Interviewer: An arginine on an exposed strand, met by a cluster of binder aspartates, marks this site on protein-L-isoaspartate O-methyltransferase from Nonomuraea deserti.

The target is: MRGRQGLTADVADRIEALITTVSAVVPCGPRVRAALQAVPRHEFVPTLGLAFFGDGDARVIDRETDPAAWWDAVYSDTSIVTQLDDGATDLASGSGDHTSSASAPSTVASLLHLLAAGPGHRVMEIGTGTGWTACLLSHLAGEHGSVTSIEVGGRYVWLDGPEHGLP

The starting minibinder, of 86 residues, is: MRRRRYPVYIIDADGDVRSEILTDEEIVEAIEEGEDDKIAAKDEDGDAIAVASPPEGIDPEEVLDLIEDLFDDDDDVLARVARRRR

Predicted starting complex, target first:
């Protein structure tokens, strides 16, 4: 009896498994748990990525050619590099300066736990990356707080919160 | 004239956490020096800085100005950042 139909139910199971994995290594209180449930990581990871599993192996993931591997990597406790050398280097080369990434979920959760952003707080994030952390911070700050995320490396701008542009 | 100091947590690339008590200028130095580190800093009012994807080539004076405006409880600082282009 394989799997339930519908990506939403399968995604919910993956999110819960991720929270279980993260909670084993980082305190994951109810507010951080709720943020992880509300802000699905897969919506912030592009089709192509370079996933770094803890065994030292970097693996190219591609949602179109091997979706199972892509979903497994996105919901593993692994970092995913999404851009090398400002886009000048193919991810398949596996080598170059990591200029955009989705940090490993446990690292993000550790940052959220230690920051302890609460309702109504004003948060500035430096290094927007994929935007996942900014959205998690926005959830923690709530409707009366704010998040401004600054992408550095030339010209920037920031966001008054990642909910702008999300459904 | 005294510089305010803030509790700061620094998460290194291995996931190990250390805590420091740093001035705003020292926070900028930690951002510059900690290439892969994550940094969490918060003042007593809950105004917070998260360094989630440490940037290369930051302008330390610009970052310092933003940190100081945030921690000085200036309600317009984030709106100024949002409107600024380049």
């Amino acid at each position: 009896m394989r799997g339930r139909q519908g990506l939403t139910a399968d995604v919910a199971d993956r999110i819960e498994a991720l929270i279980t994995t993260v909670s084993a290594v980082v305190p994951c209180g109810p507010r951080v748990r709720a943020a992880l449930q509300a802000v699905p990581r897969h919506e912030f990871v592009p089709t192509l990525g370079l996933a770094f599993f803890g065994d030292g192996d970097a693996r190219v993931i591609d949602r179109e050619t091997d979706p199972a591997a892509w979903w497994d990597a996105v919901y593993s406790d692994t970092s995913i590099v999404t851009q090398l050398d400002d886009g000048a280097t193919d991810l398949a080369s596996g080598s170059g300066d990591h200029t955009s990434s989705a940090s490993a979920p446990s690292t993000v959760a550790s940052l959220l736990h230690l920051l302890a952003a609460g309702p109504g707080h004003r948060v500035m994030e430096i290094g927007t990356g994929t935007g996942w952390t900014a959205c998690l911070l926005s959830h923690l700050a709530g409707e009366h707080g704010s998040v401004t995320s600054i992408e550095v490396g030339g010209r920037y701008v920031w966001l008054d919160g990642p909910e702008h542009g999300l459904p | 004239m005294r510089r305010r100091r803030y509790p700061v947590y620094i998460i290194d690339a291995d996931g190990d956490v250390r805590s420091e008590i740093l001035t705003d200028e020292e926070i900028v130095e930690a951002i510059e020096e900690g290439e892969d580190d994550k940094i969490a800093a918060k003042d007593e009012d809950g105004d917070a800085i998260a360094v989630a994807s440490p940037p290369e080539g930051i302008d330390p004076e610009e970052v310092l100005d933003l940190i100081e405006d945030l921690f000085d409880d200036d309600d317009d600082v984030l709106a100024r950042v949002a409107r600024r282009r380049r």

How do they meet?

Designer: Every structure and change in binding here is predicted, not measured. The binder's fourth strand pairs with the target strand running from that arginine, R122, to I126. Its sheet covers target L111, L114 and L115, and its second helix lies against target M124. Residues numbered above 86 always belong to the target.

Interviewer: Would you keep or drop a binder variant with Y to W at position 9 and D to F at position 45?

Designer: Either way; predicted binding hardly shifts, so the incumbent, our best design so far, stays. Both rings at 9 rest on target L114, and loop position 45 only grazes H121 before and after.

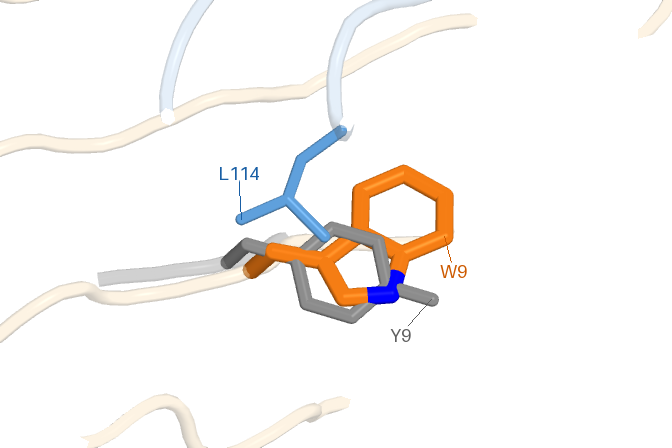
Y to W at position 9 beside target L114, with the old side chain gray, the new one orange and target residues blue. In every panel, a dashed line is a polar contact in that particular model; some don't hold up in repeat predictions, and the text doesn't count them.

Interviewer: What is the expected affinity change for G to A at position 34, D to N at 47 and A to N at 52?

Designer: A predicted increase, and all three carry forward. In the loop after the pairing strand, N52 keeps alanine's contacts and adds hydrogen bonds to target S103, E125 and T133. N47 trades a salt bridge with R122 for a hydrogen bond, while 34 makes no lasting contact. An amide plausibly suits the polar pocket around 52, though its contribution isn't isolated.

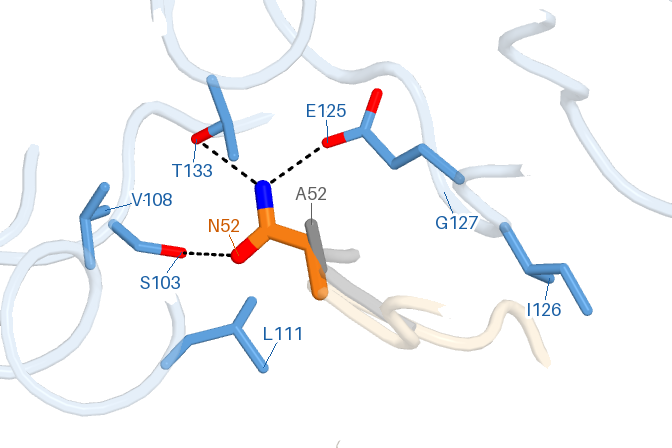
A to N at position 52, with target S103, E125 and T133.

Interviewer: Does K to A at position 38, with A to V at 40, leave binding intact?

Designer: No, it impairs predicted binding. On the third strand, removing lysine loses a hydrogen bond to target S103 and contact with T107. V40 reaches L111 as well as L114 and L115, but binder A48 loses V123, suggesting a disturbed fit.

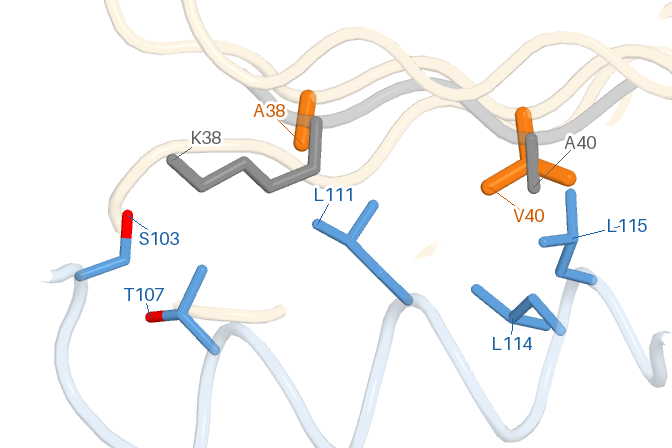
K to A at position 38 and A to V at 40, with target S103, T107, L111, L114 and L115.

Interviewer: If the incumbent acquires K to F at position 42, A to R at 50 and N to Q at 52, which way would binding move?

Designer: Sharply downward, most likely, with no reliable bound arrangement predicted. Phenylalanine cannot reproduce K42's hydrogen bonds to the backbone of target L115 and A116. Arginine may fit poorly where A50 meets L111, and glutamine may overreach N52's pocket.

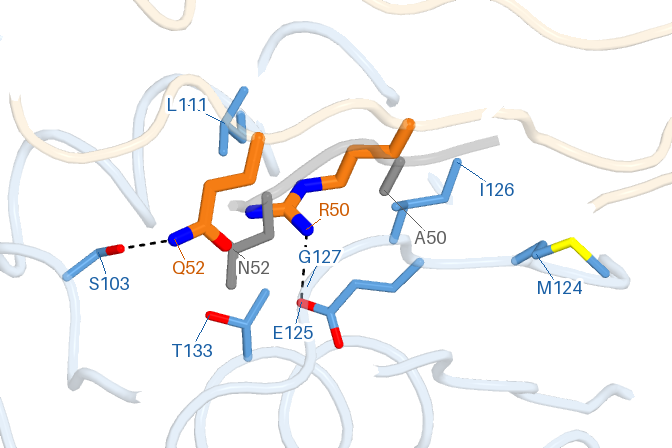
A to R at position 50 and N to Q at 52, with target L111, E125 and T133.

Interviewer: What follows from A to S at position 48 and L to V at 70?

Designer: Decline, as modelled. S48 preserves the strand pairing but loses target V123, perhaps because a hydroxyl suits that greasy spot poorly. On the second helix, the shorter V70 keeps M124 and gains a backbone hydrogen bond to R122, but stops packing against it.

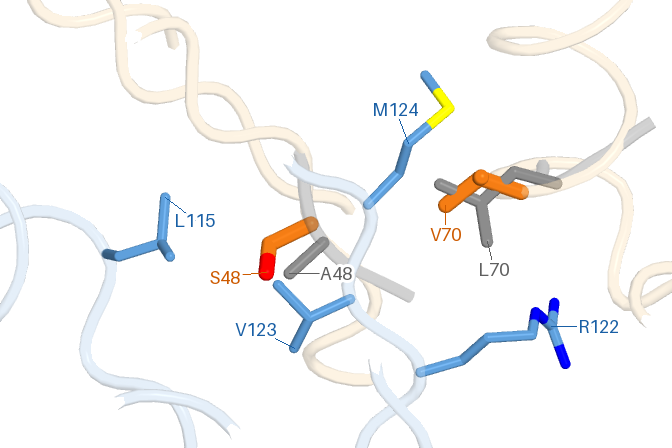
A to S at position 48 and L to V at 70, with target L115, R122, V123 and M124.

Interviewer: What verdict would you give S to A at position 53 and L to D at 70?

Designer: Unfavourable; predicted binding goes down. Loop position 53 still only brushes target I126 and G127. D70 keeps M124 but loses leucine's contact with R122 and forms no salt bridge, so its charge may sit uncompensated beside methionine.

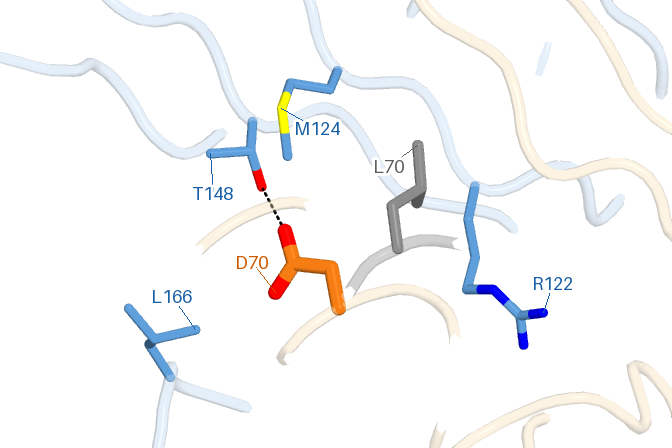
L to D at position 70, with target R122 and M124.

Interviewer: Would you keep or drop S to Q at position 53 with L to H at 70?

Designer: Keep it; predicted binding improves, making this the incumbent. Where serine hardly reached the target, Q53 hydrogen-bonds to S101 and pairs its backbone with I126. H70 retains leucine's packing, adds V123, and hydrogen-bonds to R122 and the backbone of M124. Glutamine's reach and histidine's polar ring could both contribute.

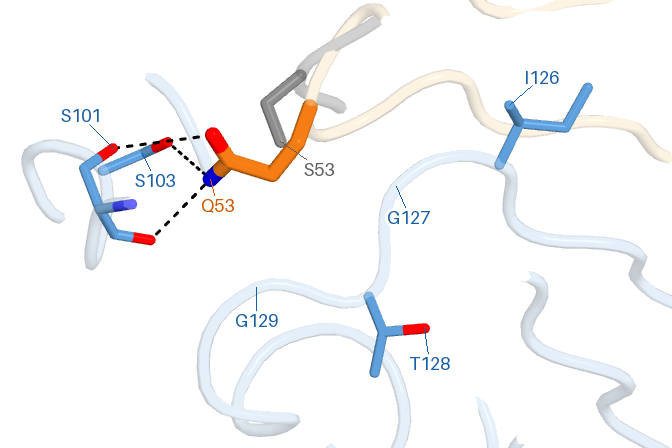
S to Q at position 53, with target S101, I126 and G127.

Interviewer: What affinity change is expected from L to E at position 66 and H to V at 70?

Designer: A predicted decrease. Both helix positions still touch target M124, but E66 loses I150 and V70 lacks histidine's side-chain hydrogen bonds. Binder D73 also loses its salt bridge to R122. Glutamate probably suits the hydrophobic patch less well than leucine.

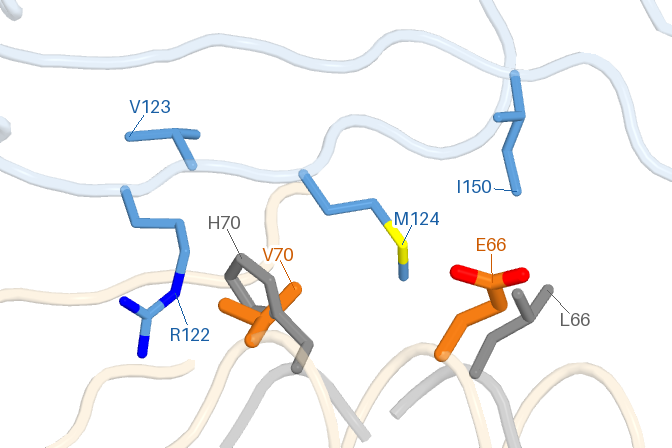
L to E at position 66 and H to V at 70, with target R122, M124 and I150.

Interviewer: Is binding intact after K to R at position 42, V to Y at 63 and R to L at 85?

Designer: No, modelled binding weakens and the binder shifts. R42 merely skims target L114 and L115, without lysine's hydrogen bonds to the backbone. In the second helix, 63 loses a faint contact with I126 and 85 gains one. Arginine's broader tip may fit badly, though the shift clouds the cause.

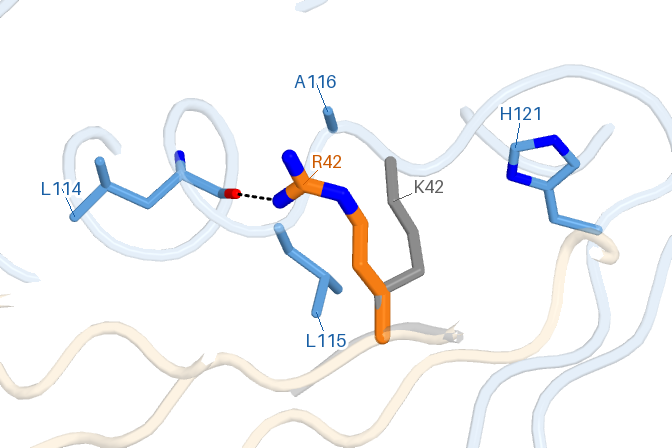
K to R at position 42, with target L114, L115 and A116.

Interviewer: Suppose the incumbent takes I to T at position 31 and N to Y at 52. Where would binding go?

Designer: Far downward, the prediction says. Y52 lies against target I126, giving up asparagine's hydrogen bonds to E125, T133 and G127, and the binder repositions. T31, in the first helix, loses a glancing contact with I126. Tyrosine may be too large for the polar pocket.

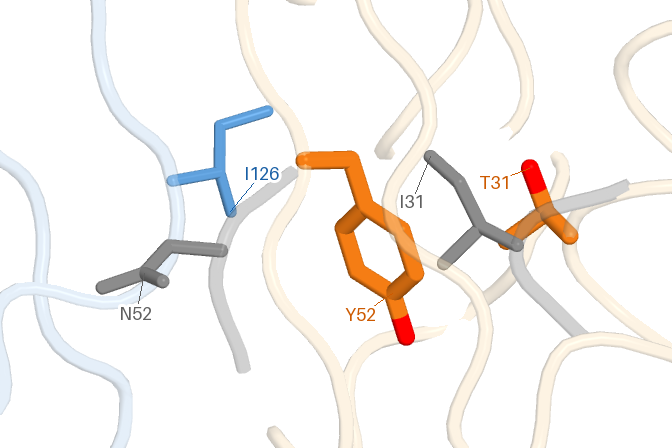
I to T at position 31 and N to Y at 52 near target I126, with the old binder laid onto the new pose.

Interviewer: Give me a verdict on A to I at position 40 with P to F at 55.

Designer: Decline, by prediction. I40 adds target L111, but binder K38 loses that leucine and K42 loses its bond to A116, which suggests crowding. In the loop, F55 keeps proline's contact with I126 but loses V152.

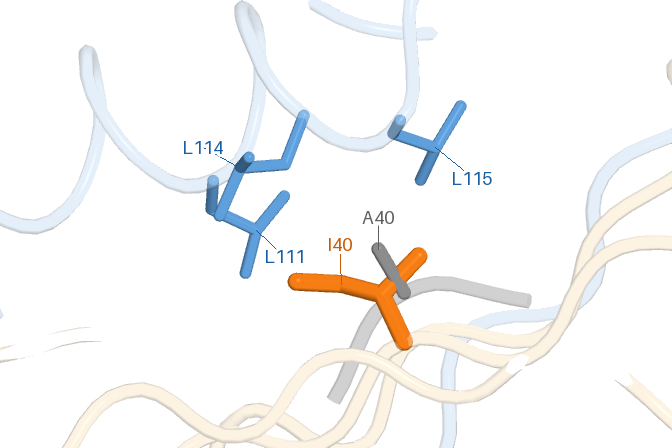
A to I at position 40, with target L111, L114 and L115.

Interviewer: Your verdict on A to P at position 41 and I to T at 49?

Designer: Strongly unfavourable; computed binding drops, and no trustworthy complex emerges. A41 scarcely meets target L115, but proline could distort the third strand. Threonine would offer less hydrophobic surface where I49 covers M124. Either could be responsible.

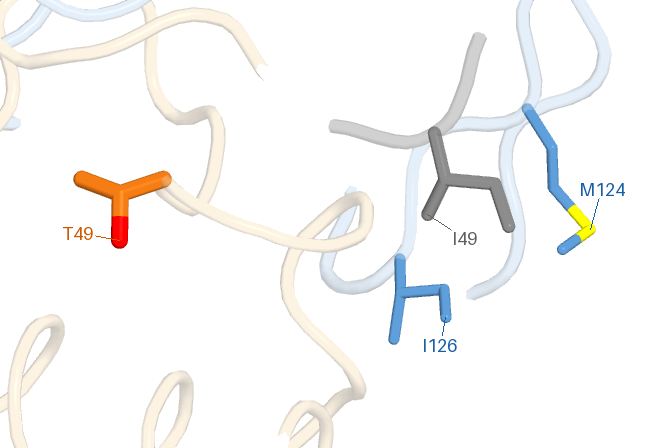
I to T at position 49 near target M124 and I126, with the variant laid onto the earlier design's pose.

Interviewer: Keep or drop V to S at position 17 with A to F at 40?

Designer: Drop it; predicted binding suffers badly. On the second strand, S17 nearly lets go of target L114. F40 adds L111, yet binder G46 and Q53 lose their backbone bonds to R122 and I126. The ring may wedge the surfaces apart.

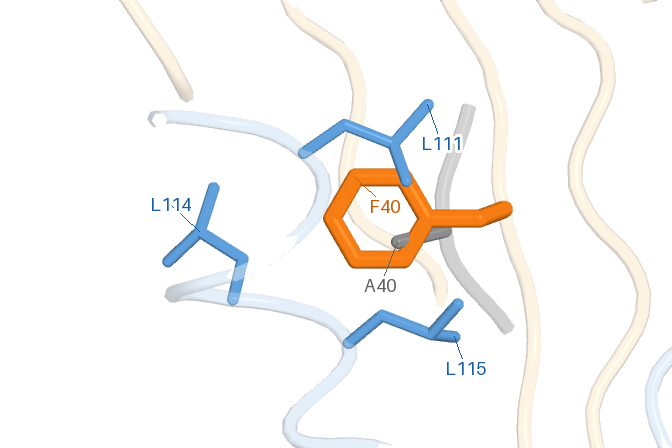
A to F at position 40, with target L111, L114 and L115.

Interviewer: How should affinity respond to A to W at position 48, Q to N at 53 and H to E at 70?

Designer: With a large predicted decrease, and the placement is too uncertain to read new contacts. Tryptophan probably overfills A48's space against target L115 and V123. The other changes put Q53's bonds to S101 and H70's network around R122 at risk.

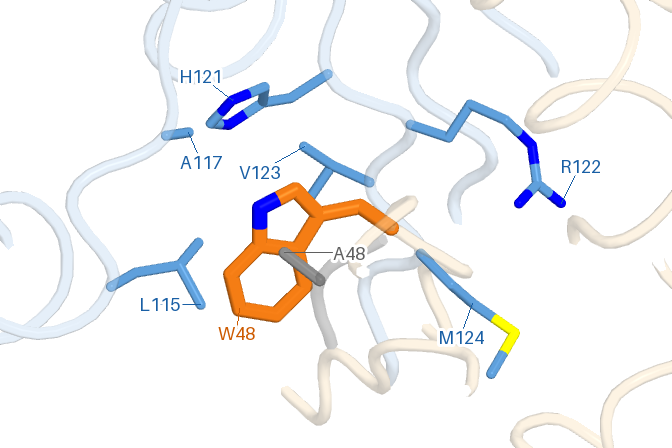
A to W at position 48 near target L115 and V123, with the variant laid onto the earlier design's pose.

Interviewer: Do V to I at position 17, G to L at 46 and A to M at 48 leave binding intact?

Designer: No, modelled binding is greatly impaired. I17 still meets target L114. On the pairing strand, L46 adds H121, and M48 adds A117 and H121. However, binder K38 loses L111, K42 its bond to A116, and N52 its bond to G127. Local bulk seems to compromise the wider fit.

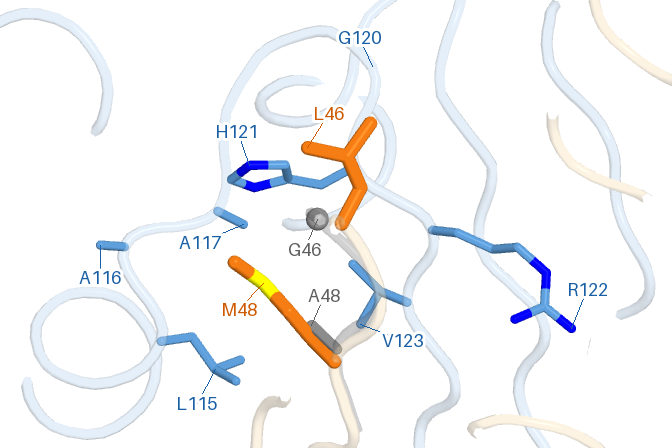
G to L at position 46 and A to M at 48, with target L115, A117, H121 and V123.

Interviewer: With I to N at position 49 and V to M at 51, which way would binding move?

Designer: Steeply downward, most likely; no dependable docking is predicted. In the incumbent, these strand residues lie against target M124 and I126. A polar amide and a long, flexible chain may weaken that packing, and both replace branched residues that favour strands.

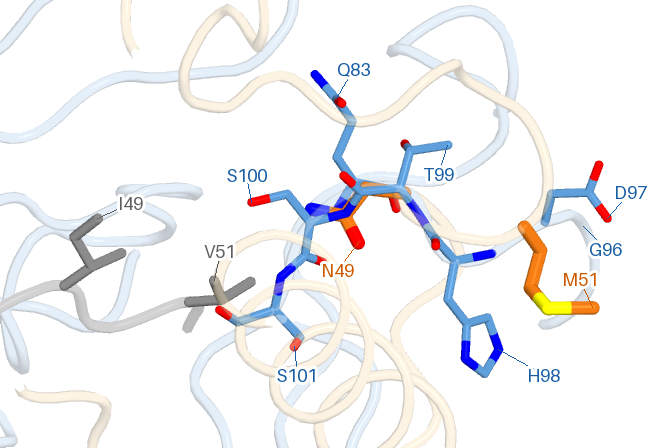
I to N at position 49 and V to M at 51, laid onto the earlier design's pose, with target Q83 and G96 through S101.

Interviewer: A verdict on Y to I at position 9 and V to L at 17?

Designer: Decline, as computed. Both positions still touch target L114, so their own contacts don't explain it. Elsewhere, binder K38 loses L111, A40 loses L114, and N52 exchanges its bond to G127 for one to S103.

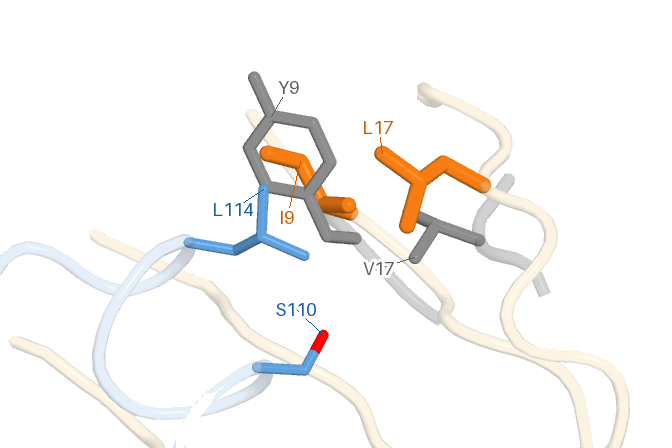
Y to I at position 9 and V to L at 17, with target S110 and L114.

Interviewer: What is the verdict on V to N at position 17, E to R at 62 and D to E at 73?

Designer: Neutral; predicted binding is about flat, and the incumbent stays. N17 rests on target L114 as valine does, and helix position 62 stays clear of the interface. E73 gives up the salt bridge to R122, suggesting that this bridge is dispensable here.

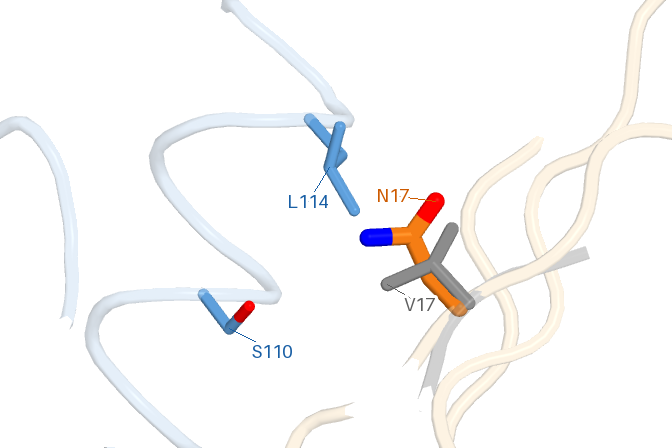
V to N at position 17, with target S110 and L114.

Interviewer: Which design comes out best?

Designer: The one carrying G to A at position 34, D to N at 47, A to N at 52, S to Q at 53 and L to H at 70. It is predicted to bind better than the start, with a confidently modelled interface.

Its sequence is: MRRRRYPVYIIDADGDVRSEILTDEEIVEAIEEAEDDKIAAKDEDGNAIAVNQPPEGIDPEEVLDLIEDHFDDDDDVLARVARRRR

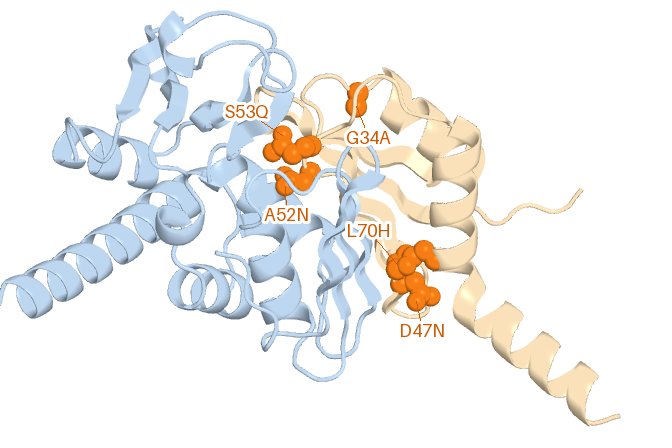
The final complex, with the target pale blue, the binder pale orange and side chains that differ from the start as orange spheres.

Interviewer: What does this target want from a binder?

Designer: The predictions favour a strand, binder positions 46 to 51, paired with target R122 to I126. It carries small alanines at 48 and 50 and branched hydrophobics at 49 and 51. Against the target's leucine-rich helix, they favour alanine at 40, packing from Y9, I11 and V17, and lysines at 38 and 42 for hydrogen bonds.

Around that core, they favour polar groups with the right reach: N52 toward target E125 and T133, Q53 toward S101, and H70 against R122 and M124. Nonpolar P55 and L66 cover target V152 and I150.

Because the changes come in groups, each preference is an inference. Still, the predictions argue against bulk at 40, 48 or 50, anything larger than asparagine at 52, polar residues at 49, acids at 66 or 70, and proline within the sheet. An extra local contact appears to be worth little when it costs contacts across the rest of the interface.